Side-chain requirements for a helical minibinder against a bacterial DUF4253 protein

The site considered here, on a bacterial DUF4253 domain-containing protein, posed a problem of mixed chemistry. Its loops and strands placed many carboxylates beside aromatic and aliphatic side chains, and covering such a surface means displacing water from charged groups as well as nonpolar ones. All effects on binding, like the structures used to interpret them, came from prediction rather than experiment.

Target sequence: MEALERITERVCRNGHPDDPETPRPLLSIDEFFEGNDVVGSIGCNLIDIPHPNEFFKVLKAIINRPDVKDIRIQVSAFDDPDWPFSDTVYIMTSASESEIGSCFPEHLKPDEIWEGFVNQDYEAYEIPAETRPVAVWWD

Starting binder, 73 residues: QKKKPGRERRILMGQIEELRDIAKEIKAQYKPLLDEAKEKGDMELWEKLKKIKNKMNRQLLKMKQEIEAEMEQ

Predicted structure:
Amino acid sequence: MEALERITERVCRNGHPDDPETPRPLLSIDEFFEGNDVVGSIGCNLIDIPHPNEFFKVLKAIINRPDVKDIRIQVSAFDDPDWPFSDTVYIMTSASESEIGSCFPEHLKPDEIWEGFVNQDYEAYEIPAETRPVAVWWD
Amino acid sequence: QKKKPGRERRILMGQIEELRDIAKEIKAQYKPLLDEAKEKGDMELWEKLKKIKNKMNRQLLKMKQEIEAEMEQ
């Protein structure tokens, strides 16, 4: 039925994401952003949070790069019933952290960029060949 | 589109500015703790601190959104 029901089913299929036993969901761009009209579901800092569609547009541009094979949105919490929350996006790429960082306009610039997954327990995910995860994080 | 009377609107805008100030203070307090945890390689603590900060920020955002909705009534 509704976008919230769809993402809830996807996000909770291995247990609730706030349960520490639940592997962290890694959603595709479309899974996280389709129907997402909830400001603060991504990029949550209270100063001037862009609408999710601004993140969607930038991530769609990035995944279209020849050196990017996939992008995954980490669901970090689902303690707000309006939408799951994400503070981290993983970009599977052969590009450098600097090149990935340059893809974000100033008002969407991540607070930190690093290589590698940081949590030990994610949903099963096979990293595409000849790429590595570059994490972008909004504090 | 009807808005609250001028005096009441100024009070609500002041409340929004107070929430922004609280969010800035939370970020300032947590930044050195997050940096220290990451420098020490304590990623479990880093994650816990991040989750606490994110939850507070999302609560402040909800409060701000409620005030903004009240201003537009």

The binder met the site with two helices. Each mutant was built on, and compared with, the best design so far, termed the incumbent. Residues belong to the binder unless identified as the target's.

(1) N54D+K62A was predicted to be deleterious. In helix 2, N54 had rested against target F85 and hydrogen-bonded to target D87, while K62 paired with target D80. The mutant could not be placed reliably on the target, so its contacts were unknown and neither change could be singled out.

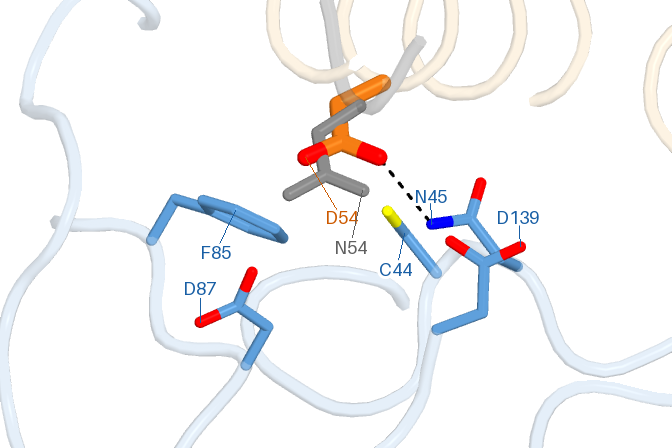
N54D near target F85 and D87, with the old side chain gray, the new one orange and target residues blue. Here and below, any dashes link polar atoms that lie close in one sampled model; the text goes by what most predictions agree on, which may be fewer bonds.

(2) E47K, in helix 2, reduced predicted binding. The glutamate had formed a salt bridge with target R24, whereas the lysine only grazed target Q120. A cation was probably ill suited to this basic spot on an acidic surface.

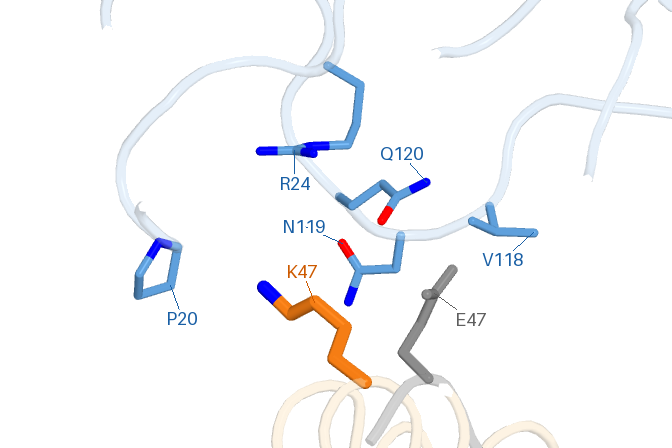
E47K with target R24 and Q120.

(3) E47D was predicted to be beneficial and entered the incumbent. Aspartate preserved the bridge to target R24, and K62 gained one to target D82. The shorter side chain may have let helix 2 settle more favorably without sacrificing the charge.

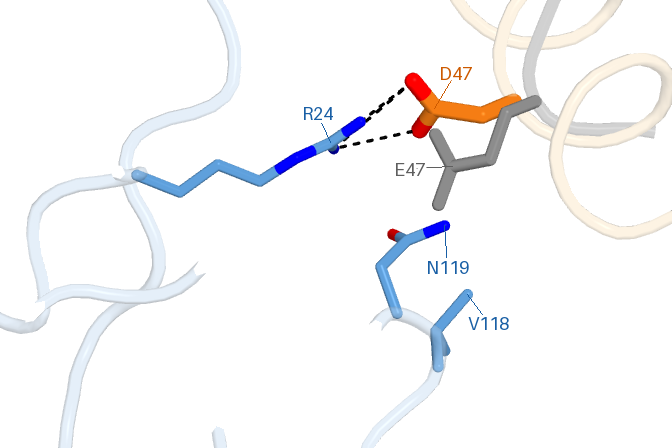
E47D with target R24, V118 and N119.

(4) With A23K, the modelled interface improved. Alanine at this helix 1 position had no stable partner, but lysine hydrogen-bonded to the backbone of target C44 and L46 and lay against target N45 and I47. R20 also gained packing with target I47, while K27 lost its packing with target D139. Lysine's reach and ability to donate hydrogen bonds plausibly suited the loop's carbonyls, and the change was retained.

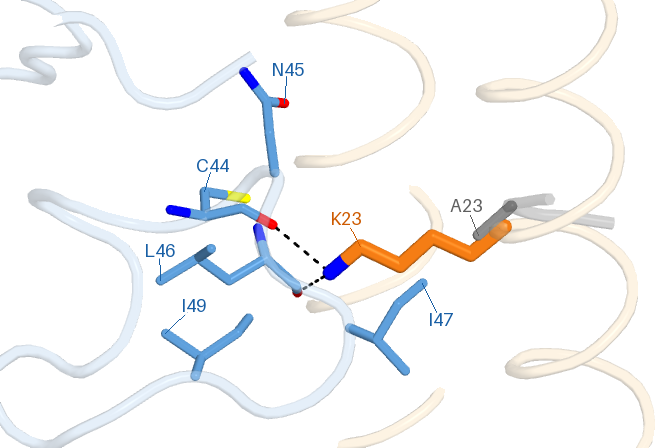
A23K beside target C44, N45, L46 and I47.

(5) L61I, in helix 2, was predicted to destabilize the complex. Both isomers touched target C44 and I49, and packing was added elsewhere, so the contacts did not explain the result. Branching nearer the backbone may have fitted less well.

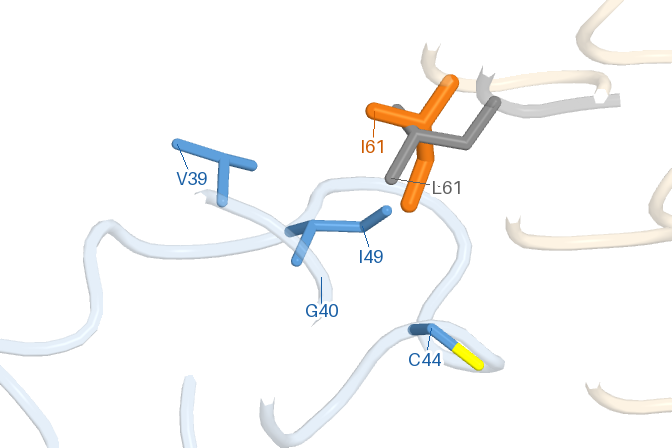
L61I with target C44 and I49.

(6) K38R left predicted binding essentially unchanged and was not adopted. Arginine maintained the salt bridge from helix 1 to target E112 and added contact with target W114, suggesting that either cation served.

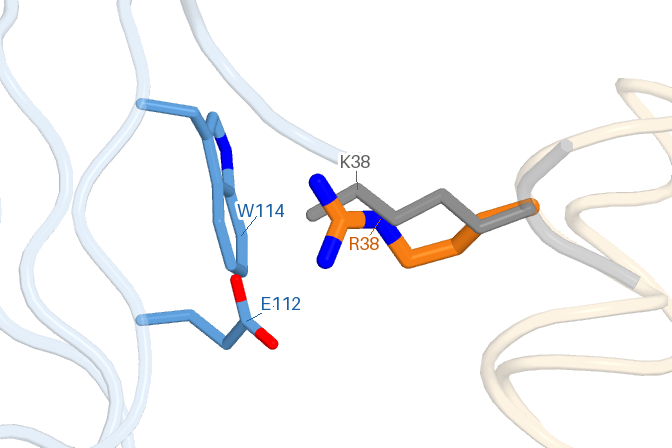
K38R with target E112 and W114.

(7) D47N+N54D was predicted to be strongly deleterious. N47 lost the bridge to target R24. D54 still hydrogen-bonded to target N45, but now presented a negative charge to target D87, formerly a hydrogen-bond partner, and W46 lost contact with target W114. Both the missing ion pair and the new repulsion could have contributed.

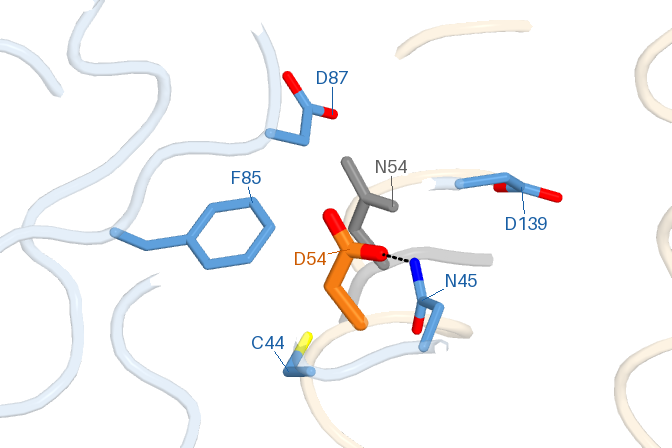
N54D with target N45, F85 and D87.

(8) W46F greatly reduced predicted binding. From helix 2, tryptophan had spanned target W114, V118 and W137, of which phenylalanine reached only the last. The smaller ring apparently could not cover this hydrophobic patch.

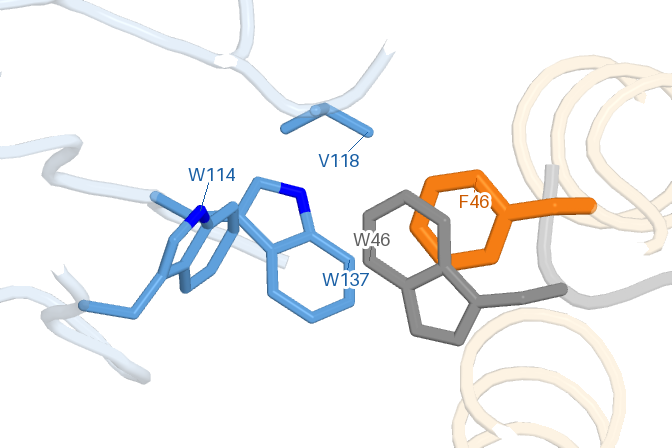
W46F with target W114, V118 and W137.

(9) The D35H+D47Y mutant was expected to be a weaker binder. H35 removed a negative charge from helix 1 near target E112, but the bridge from K38 to that glutamate also disappeared. Y47 exchanged the pairing with target R24 for a hydrogen bond to the backbone of target S76 and contact with target Q120. The lost ion pairs may have outweighed these gains.

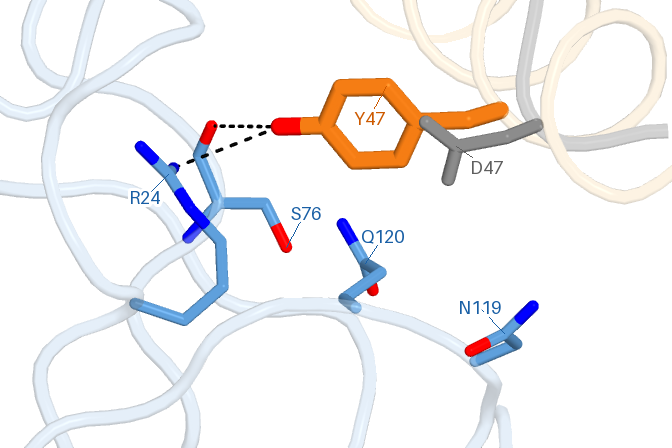
D47Y with target R24, S76 and Q120.

(10) With L61R, the modelled interface deteriorated sharply. Arginine kept contact with target I49, hydrogen-bonded to the backbone of target V39 and paired with target D80, but left target C44. The added polar contacts perhaps failed to repay the cost of desolvating a charge where leucine had fitted.

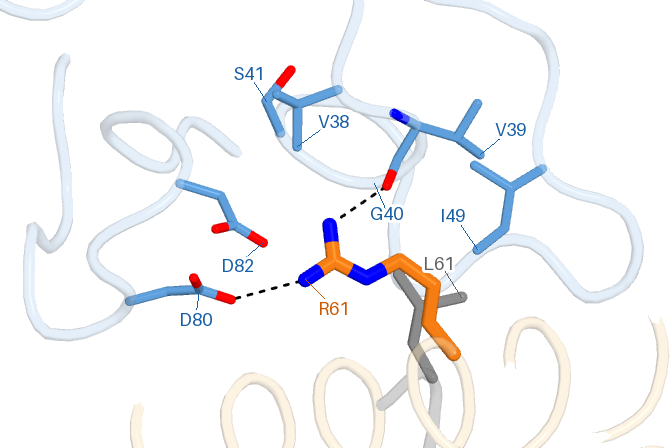
L61R with target V39, I49 and D80.

(11) K38R+R58A was predicted to destabilize the complex severely. R38 behaved as before, whereas truncating R58 in helix 2 removed a bridge to target D79 and packing against target F85, leaving only marginal contact with target C44. Because K38R alone had been neutral, R58A was the likely cause.

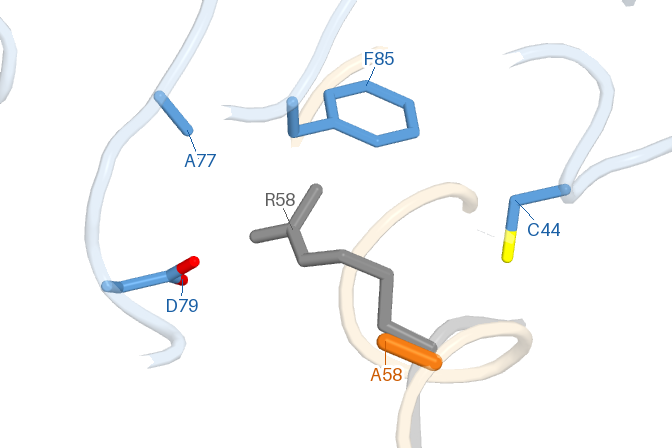
R58A with target C44, D79 and F85.

(12) Predicted binding was greatly reduced by K38M+L61I. I61 again touched target C44 and I49, while methionine lost the bridge to target E112 and found no lasting replacement. The penalty exceeded that of L61I alone, implying that the charge at position 38 mattered.

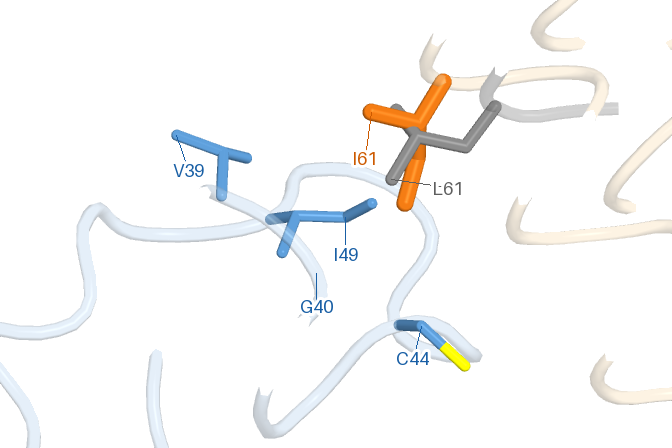
L61I with target V39, C44 and I49.

(13) K31R+M43I was predicted to stabilize the complex, and this mutant became the incumbent. K31, in helix 1, had scarcely reached target E112; arginine lay against it and formed salt bridges with both it and target D139. In helix 2, I43 turned a glancing contact with target V118 into packing. A broad guanidinium group suits neighboring carboxylates, and isoleucine suits valine, but their contributions were not separated.

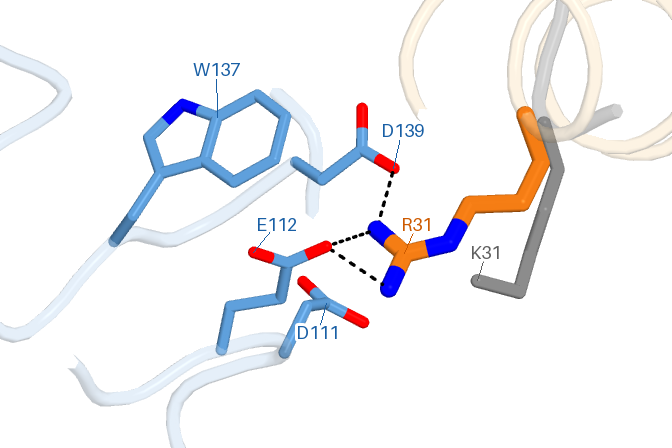
K31R with target E112 and D139.

(14) R31M+N54E made the modelled interface deteriorate markedly. Methionine touched target D139 but lacked the arginine's salt bridges. E54 lost the hydrogen bonds to target N45 and D87 and brought like charge near the latter, while D47 parted from target R24. Either change could have worsened the electrostatic match.

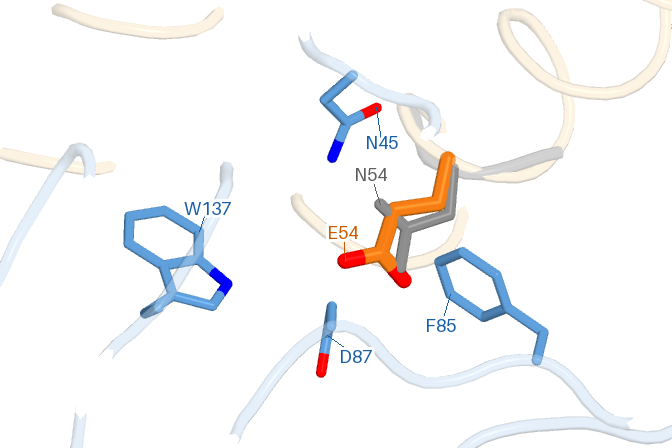
N54E with target N45, F85 and D87.

(15) R31A+L61Y was expected to give a much weaker binder. Alanine abandoned target E112 and D139, tyrosine lay against target V39 and I49 rather than target C44 and I49, and K50 lost contact with target W137. Lost charge pairing and excess bulk were both plausible causes.

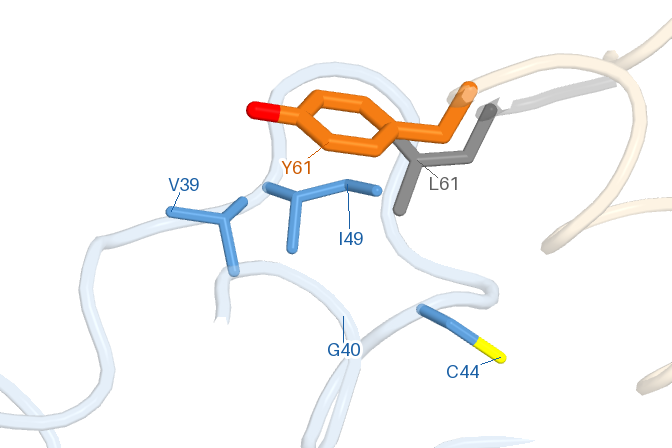
L61Y with target V39, C44 and I49.

(16) For K38I+N54W, predicted binding was reduced. I38 no longer engaged target E112 or W114. W54 covered target C44 and F85 but forfeited the hydrogen bonds to target N45 and D87, and R31 lost its bridge to target D139. New nonpolar contact seemingly did not make up for the polar losses.

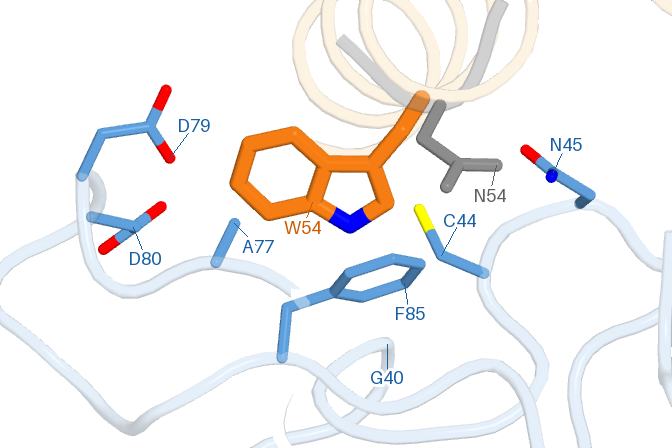
N54W with target C44, N45 and F85.

(17) K55R+R58A was predicted to be deleterious. A58 again gave up the arginine's packing and its bridge to target D79, but R55, a helical turn away, paired with that aspartate, which K55 had only brushed. This may explain why the penalty was milder than in mutant 11, although the incumbents differed.

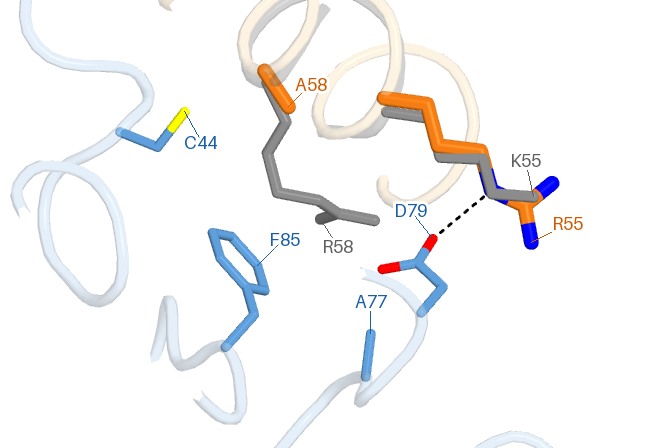
R58A and K55R with target C44, D79 and F85.

(18) K50L+L61V was predicted to destabilize the complex greatly. In helix 2, L50 preserved contact with target W137 but lost the lysine's bridge to target D87. Valine only skimmed target V39 and I49, where leucine had packed against target C44 and I49. Either loss could have been responsible.

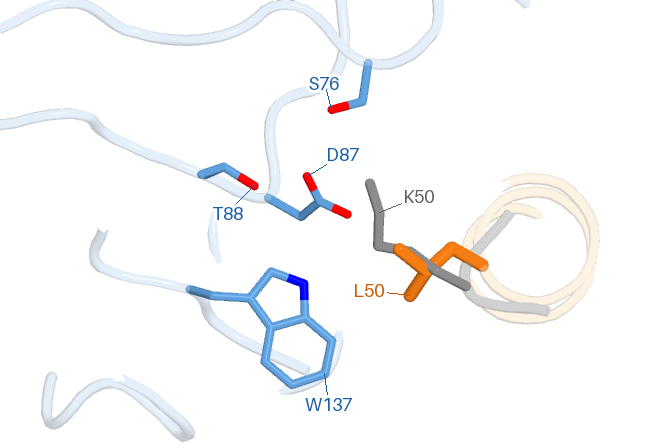
K50L with target D87 and W137.

The best design overall was mutant 13, which carried A23K+K31R+M43I+E47D and was expected to be a much stronger binder than the starting design.

Final sequence: QKKKPGRERRILMGQIEELRDIKKEIKAQYRPLLDEAKEKGDIELWDKLKKIKNKMNRQLLKMKQEIEAEMEQ

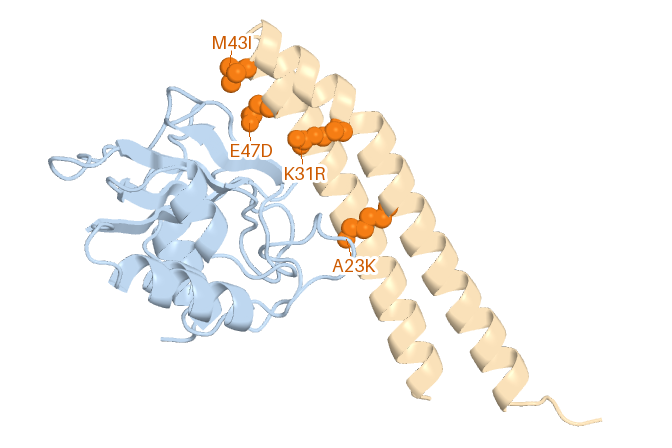
The final complex, with the target pale blue, the binder pale orange and side chains that differ from the start as orange spheres.

Overall, the predictions favored cations facing the target's carboxylates: R31 toward target E112 and D139, lysine or arginine at position 38 toward target E112, and R58 toward target D79, where it also packed against target C44 and F85. K50 and K62 formed further salt bridges but were changed only in combination, and those of R20, K27 and K53 went untested. Elsewhere, the preferred polar groups were lysine at position 23 for the target's loop backbone, an acid at 47 (aspartate over glutamate) for target R24, and apparently a neutral amide at 54 between target N45 and D87.

For the nonpolar contacts, the predictions favored tryptophan at position 46 across target W114, V118 and W137, and leucine at 61 against target C44 and I49, with isoleucine at 43 a possible help. They disfavored a smaller ring at 46, a cation at 47, and β-branching or a positive charge at 61. The paired changes also argued against an acid at 54 and against removing the basic side chains that met the target's acids.